The target is a PilZ domain-containing protein from unclassified Acidobacteriota.

Target sequence: MVPGKTTSRPATSPSRRLTSRVPTPGDVWVYWRCHGREDVSRVRDMSMGGLFIETSEPKDEGVRARLDFLVQEGQIRADAEVRHASSGIGLGLKFTALSEQDRPKLAALLTRLRAARNSH

Starting nanobody, numbered sequentially along its chain: QVQLVESGGGLVQAGGSLRLSCAASGRTDGAVLMGWFRQAPGKERESVAAITRRQGTAHYADSVKGRFTISRDNSKNTVYLQMNSLKPEDTAVYYCAALDLFFSPGRPYFPYWGQGTQVTVSS

Co-folded model of the target and the binder:
């Protein structure tokens, strides 16, 4: 491999604390756009690398979507790709882009969700 | 850029109803999702309901499903939250919020939140 060609980090290697999925029951919704369609879905679980959204909308693997979260940490924008489709249940998405300005907000959101889970 | 003003809060007995309004002004063309959050004393702010501008698709927190209805009047750039069968647990400051597709990354962080409106449900 060519040394020094690597960008800042591979998208799949955040810290262990933030790579495991955390449930998000009833607390997080995501606005998403895909092929000119818009929708809002409840997020079932998420990590720094991706999320599962609840939807009956069928989408093939590899389909791209633009995501916007409206959470108390602020508006968080991401691009994502469908990695798994569970018919009638939802879609597993992998983040493909997240701005440096929004990355700390996503990390803060996940920290809050993990803290809330420990209260159950 | 976008300003949000809530109204309609107040004191109501359990089982009663209130209707909250959130008027959006300024640059509203990019406000593709509007919603309501609430914060009770000593608790974190939580999502209540959200509605999309174009399709009018509504989503609700489990705790309010069947009791609350969000709606939008695009001609007035206003979102409403009809709250029925109110419970003491619904007591909180209610905040309107908006997602803005045209938010510039170079601008200071700005949660598009209103100032909040108090809802108090007495038993």
């Amino acid at each position: 491999m060519v040394p020094g060609k690597t960008t800042s980090r591979p998208a799949t290697s955040p810290s262990r604390r933030l790579t495991s999925r955390v449930p998000t029951p009833g607390d997080v919704w995501v606005y998403w756009r895909c092929h000119g369609r818009e929708d809002v879905s409840r997020v079932r679980d998420m990590s720094m690398g991706g999320l599962f959204i609840e939807t009956s909308e069928p989408k093939d693997e590899g389909v791209r979507a633009r995501l916007d979260f409206l959470v108390q940490e602020g508006q968080i924008r991401a691009d994502a790709e469908v990695r798994h489709a569970s018919s009638g249940i939802g879609l597993g998405l992998k983040f493909t882009a997240l701005s440096e300005q929004d990355r700390p907000k996503l990390a803060a959101l996940l920290t809050r969700l993990r803290a809330a889970r420990n209260s159950h | 850029q976008v300003q949000l003003v809530e109204s309609g809060g107040g004191l109501v007995q359990a089982g009663g109803s209130l209707r909250l309004s959130c008027a959006a002004s300024g640059r509203t063309d990019g406000a593709v999702l509007m919603g309501w959050f609430r914060q009770a004393p000593g608790k974190e702010r939580e999502s209540v309901a959200a509605i999309t501008r174009r399709q009018g698709t509504a989503h609700y927190a489990d705790s309010v499903k069947g009791r609350f209805t969000i709606s939008r009047d695009n001609s007035k750039n206003t979102v409403y939250l009809q709250m029925n069968s109110l419970k003491p647990e619904d007591t909180a400051v209610y905040y309107c919020a908006a997602l803005d597709l045209f938010f510039s990354p170079g601008r200071p962080y700005f949660p598009y939140w209103g100032q909040g409106t108090q809802v108090t449900v007495s038993s």

All structures and binding effects described here come from computation, not measurement.

The variant with valine 32 to serine and arginine 54 to tyrosine is predicted to bind less avidly than its parent, the starting nanobody. In CDR1, Val32 rests against target Tyr31, a contact the smaller, polar serine does not keep. In CDR2, Arg54 hydrogen-bonds to the backbone of target Gly36 and lies against Glu38, whereas tyrosine only grazes Glu38. Either loss could matter, and the parent is retained.

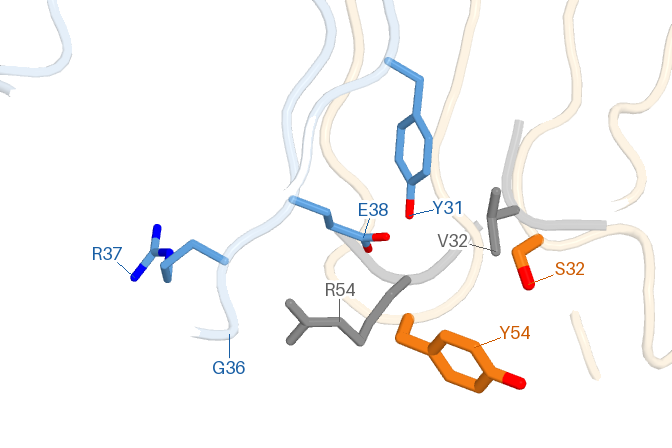
Arginine 54 to tyrosine and valine 32 to serine near target Tyr31 and Gly36 to Glu38, with old side chains gray, new ones orange and target residues blue. Only one of the repeated predictions is pictured each time, with dashes for its possible hydrogen bonds; only those that persist from model to model count as bonds in the text.

If the binder is given arginine 53 to tryptophan, aspartate 100 to alanine, arginine 107 to glycine and phenylalanine 110 to threonine, it is expected to bind better. The pose shifts. CDR3 gives up a backbone hydrogen bond from position 100 to target Gln75 but gains one from Gly107 to target Arg77, and its Tyr109 meets target Tyr31. Trp53 makes no lasting contact and Thr110 very little, so the benefit may come from repositioning the loop. This variant becomes the parent.

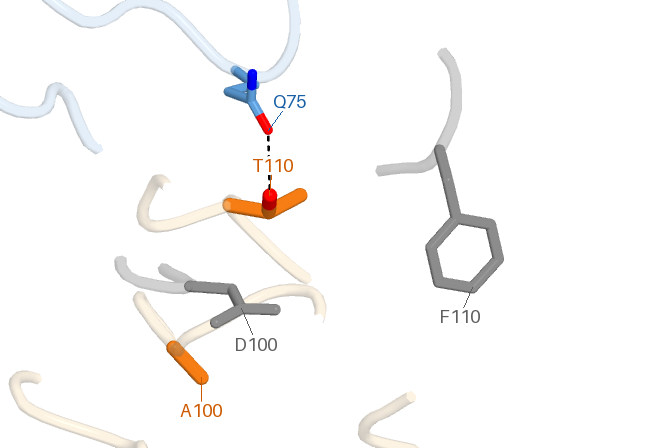
Aspartate 100 to alanine and phenylalanine 110 to threonine, with target Gln75.

Given threonine 52 to isoleucine and leucine 99 to isoleucine, predicted binding drops. In CDR2, Ile52 adds contact with target Glu38 and Asp39, although this puts a nonpolar group beside two acids. In CDR3, Leu99 spans target Tyr31, Asp68, Phe69 and Leu70, while isoleucine, which branches nearer the backbone, reaches only Asp68 and Leu70. Neither mutation is kept.

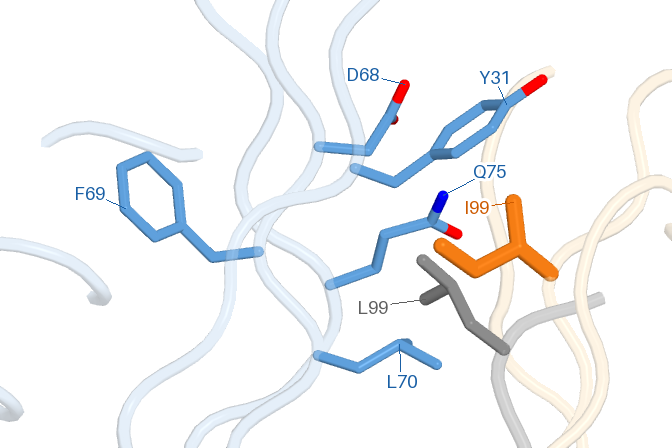
Leucine 99 to isoleucine, with target Tyr31, Asp68, Phe69 and Leu70.

Four changes are made to the binder: leucine 33 to lysine, leucine 99 to methionine, glycine 107 to serine and tyrosine 109 to serine. The predicted outcome is a decline. The binder docks differently, with Lys33 and Met99 against target Trp29 instead of Leu70. Ser107 lacks the bond to target Arg77, and Ser109 cannot replace an aromatic ring that covered target Tyr31, Arg33 and Asp68. The parent stays.

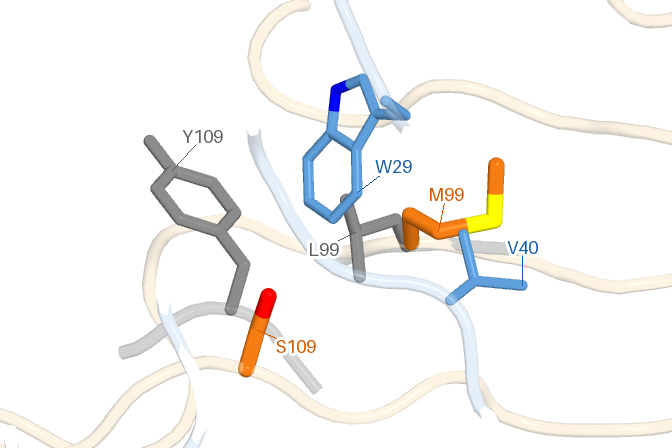
Tyrosine 109 to serine and leucine 99 to methionine near target Trp29 and Val40, with the parent laid onto the new pose.

Consider leucine 33 to isoleucine, leucine 99 to phenylalanine, glycine 106 to alanine and proline 111 to tryptophan. Together they greatly hurt predicted binding and are discarded. In the parent, Leu33, Leu99 and Pro111 all converge on target Leu70, so two bulky rings might crowd that spot. The variant cannot be placed reliably on the target, however, leaving no contacts to test this idea.

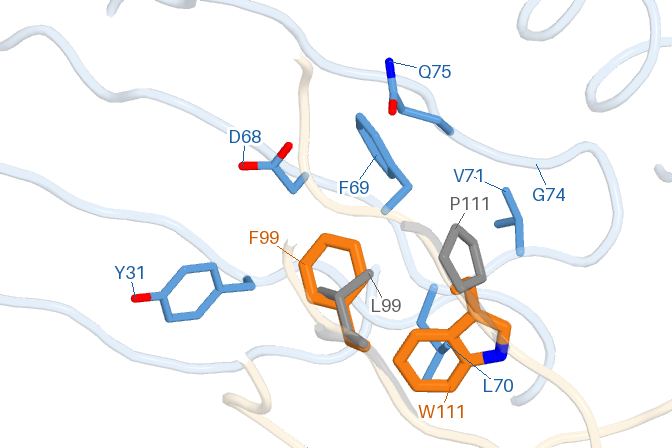
Leucine 99 to phenylalanine and proline 111 to tryptophan near target Tyr31, Leu70 and Gly74, with the variant laid onto the parent's pose.

The variant with valine 32 to alanine, histidine 59 to aspartate, phenylalanine 102 to arginine and tyrosine 109 to isoleucine is expected to bind less avidly than the parent. Ala32 still touches target Tyr31, Asp59 keeps target Trp29 and adds a bond to the Arg42 backbone, and Arg102 has no steady partner. The clearest loss is in CDR3, where positions 99 and 109 both leave target Tyr31 and Asp68. A backbone bond from Ile109 to target Gln75 apparently does not compensate, and the parent stands.

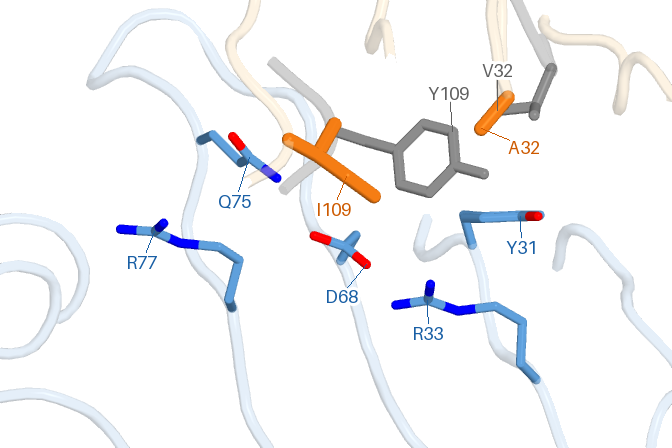
Tyrosine 109 to isoleucine and valine 32 to alanine, with target Tyr31, Arg33, Asp68 and Gln75.

If the binder is given alanine 31 to isoleucine, valine 32 to glycine, threonine 57 to asparagine and alanine 58 to threonine, it is predicted to bind better. In a shifted pose, Gly32 replaces side-chain packing with a backbone hydrogen bond to target Tyr31, and binder Leu33 and Thr52 close on the same residue. Asn57 bonds to the backbone of target Glu38, and framework Glu44 forms a salt bridge with target Arg112. Ile31 and Thr58 have no steady contacts, but all four mutations pass into the new parent.

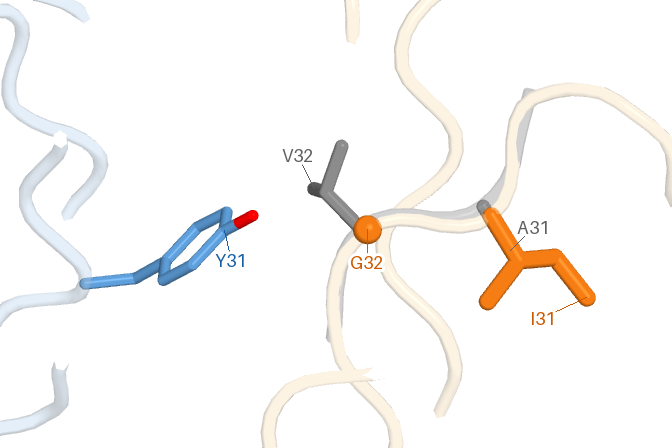
Valine 32 to glycine and alanine 31 to isoleucine near target Tyr31, with the previous parent laid onto the new pose.

Given proline 108 to leucine and proline 111 to alanine, predicted binding rises. Leu108 lies against target Arg77, while Ala111 touches target Leu70 and makes a backbone hydrogen bond to Gln75, which the proline only leaned on. Binder Tyr109 settles onto target Tyr31 and Arg33. Proline restricts the backbone and lacks an amide hydrogen, so removing two plausibly helps CDR3 fit along the target strand. Both mutations are carried forward.

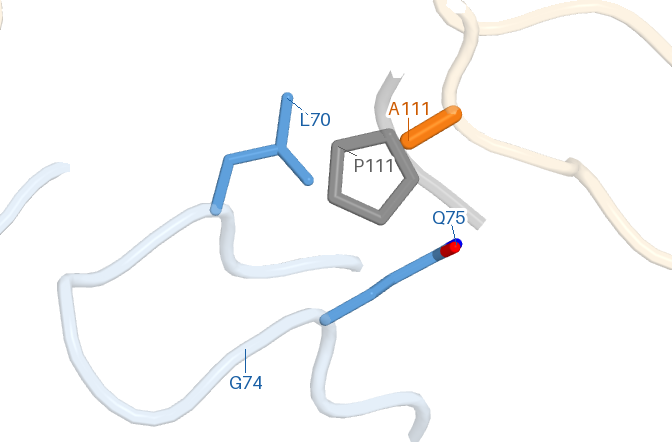
Proline 111 to alanine, with target Leu70, Gly74 and Gln75.

Two changes are made: leucine 33 to isoleucine and asparagine 57 to aspartate. The computed outcome is essentially no change. Ile33 keeps target Tyr31 and Val40 and adds Glu38, whereas Asp57 loses the bond to that glutamate's backbone. Binder Gly32 also loses its bond, but Gly107 and Tyr109 gain bonds to target Arg33 and Glu38. The effects seem to cancel, and the parent is retained.

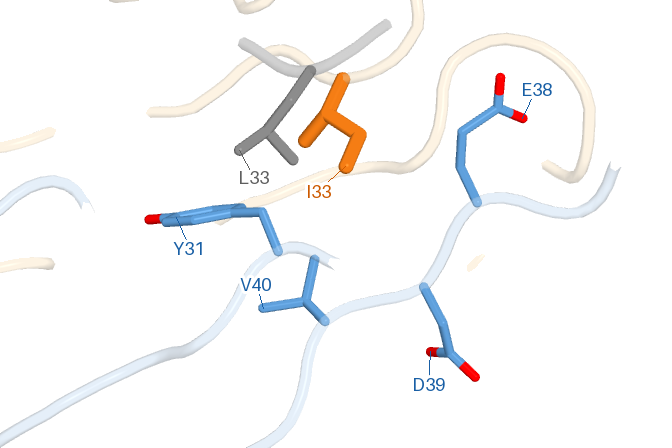
Leucine 33 to isoleucine, with target Tyr31, Glu38, Asp39 and Val40.

Consider glycine 32 to asparagine, leucine 33 to phenylalanine, histidine 59 to serine and tyrosine 109 to glutamine. They severely hurt predicted binding and are dropped. Asn32 bonds to target Tyr31, and Phe33 spreads across target Trp29, Tyr31, Val40 and Leu70. But where His59 covered target Trp29 and Val40 to Arg42, serine reaches only Val40, and Gln109 disengages. Extra CDR1 packing apparently cannot repay the losses in the other loops.

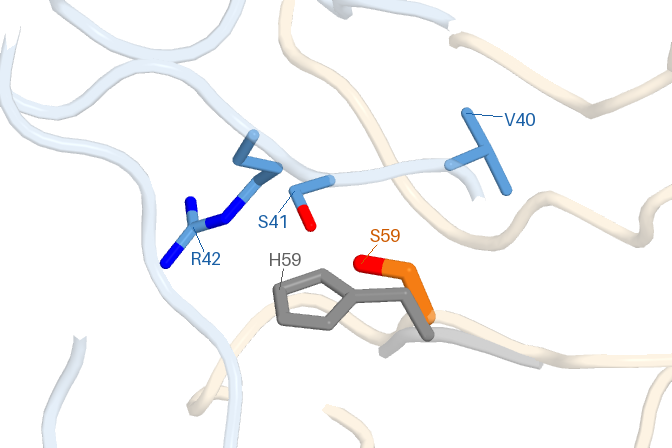
Histidine 59 to serine near target Val40, Ser41 and Arg42, with the parent laid onto the new pose.

The variant with leucine 99 to glutamine, tyrosine 109 to arginine, threonine 110 to serine and alanine 111 to threonine is predicted to bind far less avidly than the parent. Gln99 hydrogen-bonds to target Asp68 and the Phe69 backbone, and Ser110 to target Gln75. Yet positions 99 and 109 both leave target Tyr31, and Thr111 loses the backbone bond to Gln75. Arg109 finds no partner, perhaps repelled by target Arg33 and Arg77. New hydrogen bonds need not make a better interface, and the parent stays.

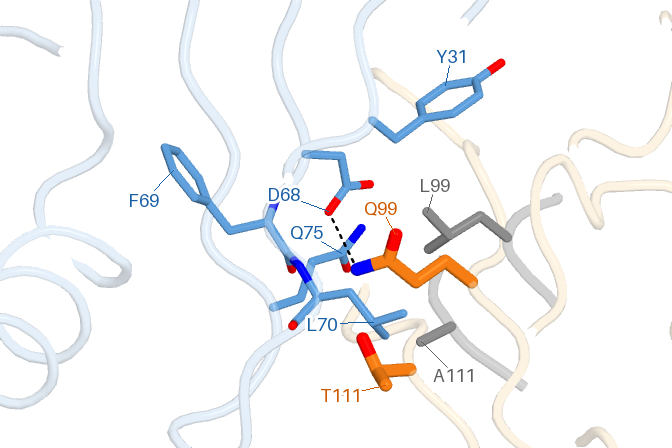
Leucine 99 to glutamine and alanine 111 to threonine, with target Tyr31, Asp68 to Leu70, and Gln75.

If the binder is given glycine 32 to alanine, glutamine 55 to aspartate, asparagine 57 to isoleucine and glycine 107 to arginine, it is expected to bind much worse. The parent's Gln55 and Asn57 hydrogen-bond to the target backbone around Gly36 and Glu38. Asp55 detaches and Ile57 merely rests on target Asp39, a likely source of the decline. Ala32 trades its bond to target Tyr31 for packing, and Arg107 makes no lasting contact. None is kept.

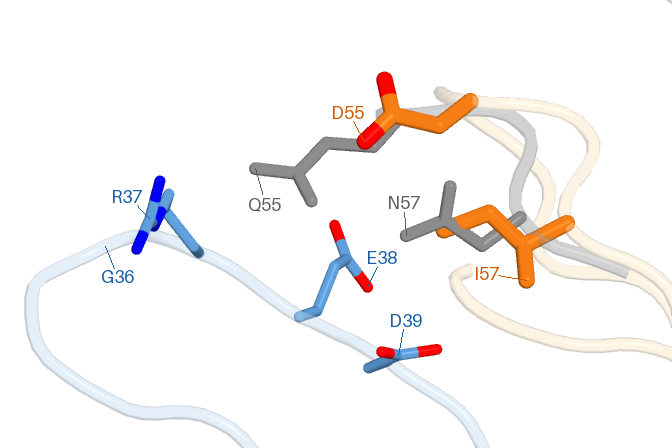
Glutamine 55 to aspartate and asparagine 57 to isoleucine, with target Gly36 to Asp39.

Given glycine 32 to valine and threonine 110 to phenylalanine, predicted binding drops sharply. Both restore starting residues. Val32 touches target Tyr31 without the backbone bond, position 110 remains peripheral, and binder Leu108 leaves target Arg77. These modest changes do not fully explain so large a drop, though the shifted pose may leave little room for valine. The parent is unchanged.

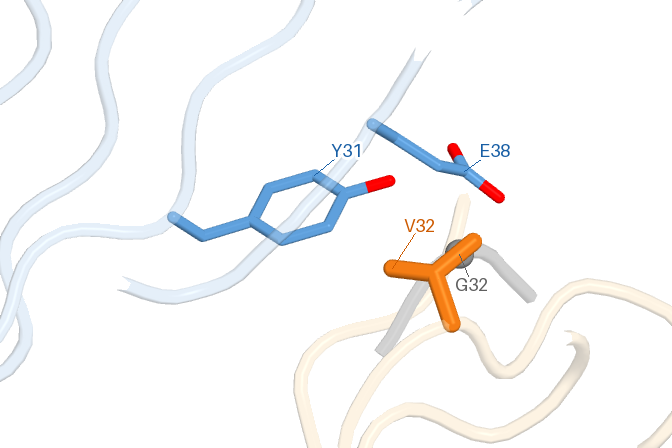
Glycine 32 to valine, with target Tyr31 and Glu38.

Four changes are made: glycine 32 to alanine, tryptophan 53 to methionine, glutamine 55 to aspartate and asparagine 57 to arginine. The predicted outcome is about level, so the parent stays. Ala32 touches target Glu38, and Met53 has no steady contact. Asp55 now forms a salt bridge with target Arg37. Arg57, although close to that positive charge, keeps the bond to the Glu38 backbone and pairs with target Asp39 and Glu57. These pairings may explain why Ala32 and Asp55 are tolerated here but fared poorly alongside Ile57 and Arg107.

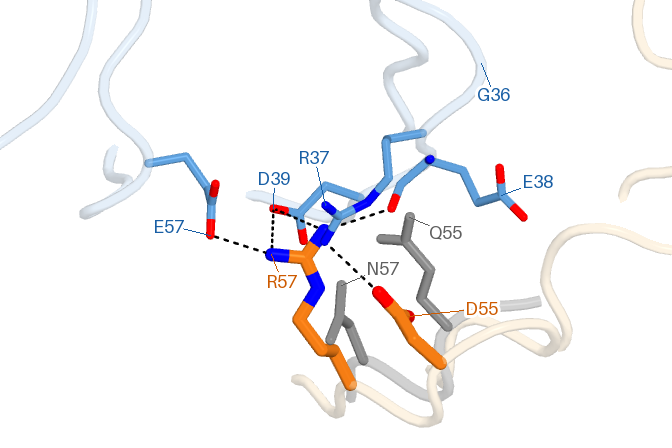
Asparagine 57 to arginine and glutamine 55 to aspartate, with target Arg37, Glu38, Asp39 and Glu57.

Consider arginine 54 to tyrosine, glutamine 55 to tyrosine, histidine 59 to tyrosine and leucine 99 to methionine. They leave predicted binding about the same and are not adopted. Positions 54 and 55 lose their bonds to target Glu38 as the binder docks another way. Tyr55 meets target Asp27, Tyr59 moves to the target's Leu70 patch, and Met99 takes over target Trp29 and Val40. The tie therefore says little about these mutations in the parent's pose.

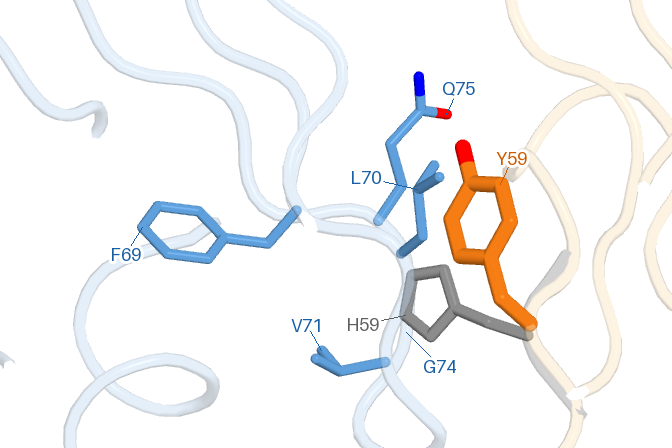
Histidine 59 to tyrosine near target Leu70, Val71, Gly74 and Gln75, with the parent laid onto the new pose.

The variant with leucine 33 to proline, arginine 54 to asparagine, histidine 59 to lysine and tyrosine 109 to glycine is expected to bind less avidly than the parent. Asn54 preserves the backbone bond to target Glu38, but Pro33 loses target Val40, and Lys59 loses target Ser41 while bringing positive charge near Arg42. Gly109 has no ring to lay on target Tyr31 and Arg33, which probably contributes. The variant is set aside.

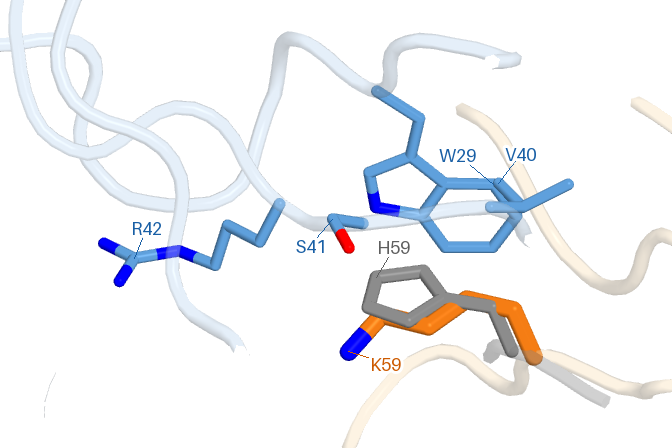
Histidine 59 to lysine, with target Trp29, Val40, Ser41 and Arg42.

The best design is thus the parent formed by replacing the two prolines, and it is predicted to bind far better than the starting nanobody, with a confidently modelled interface. It carries Ile31, Gly32, Trp53, Asn57, Thr58, Ala100, Gly107, Leu108, Thr110 and Ala111.

Final sequence: QVQLVESGGGLVQAGGSLRLSCAASGRTDGIGLMGWFRQAPGKERESVAAITWRQGNTHYADSVKGRFTISRDNSKNTVYLQMNSLKPEDTAVYYCAALALFFSPGGLYTAYWGQGTQVTVSS

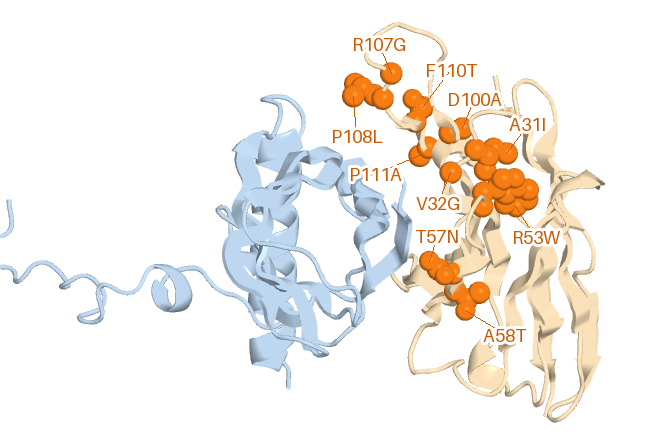
The final complex, with the target pale blue, the binder pale orange and side chains that differ from the start as orange spheres.

The predictions favor a binder that covers the target's Trp29, Tyr31, Val40 and Leu70 with medium aliphatic side chains and flat rings: leucine or isoleucine at 33, histidine at 59, leucine at 99 and tyrosine at 109. Around this core, they favor hydrogen bonds to the target backbone near Glu38, supplied by amides at 55 and 57, although a variant with aspartate and arginine there does about as well. Glycine suits position 32, with alanine tolerated in one setting, and Leu108 and Ala111 together suit the target's Gln75 to Arg77 strand better than prolines. The framework also takes part, with Phe37 and Ser47 against target Leu70 and Trp29, and Glu44 and Asp62 paired with target Arg112 and Arg42.

The predictions argue against replacing binder Tyr109, which always accompanies a decline, and against reshaping Leu99 or His59 in this pose, enlarging position 32 beyond alanine, or stripping CDR2 of its hydrogen bonds without compensation. Because every variant carries several mutations, each of these preferences is an inference from combinations.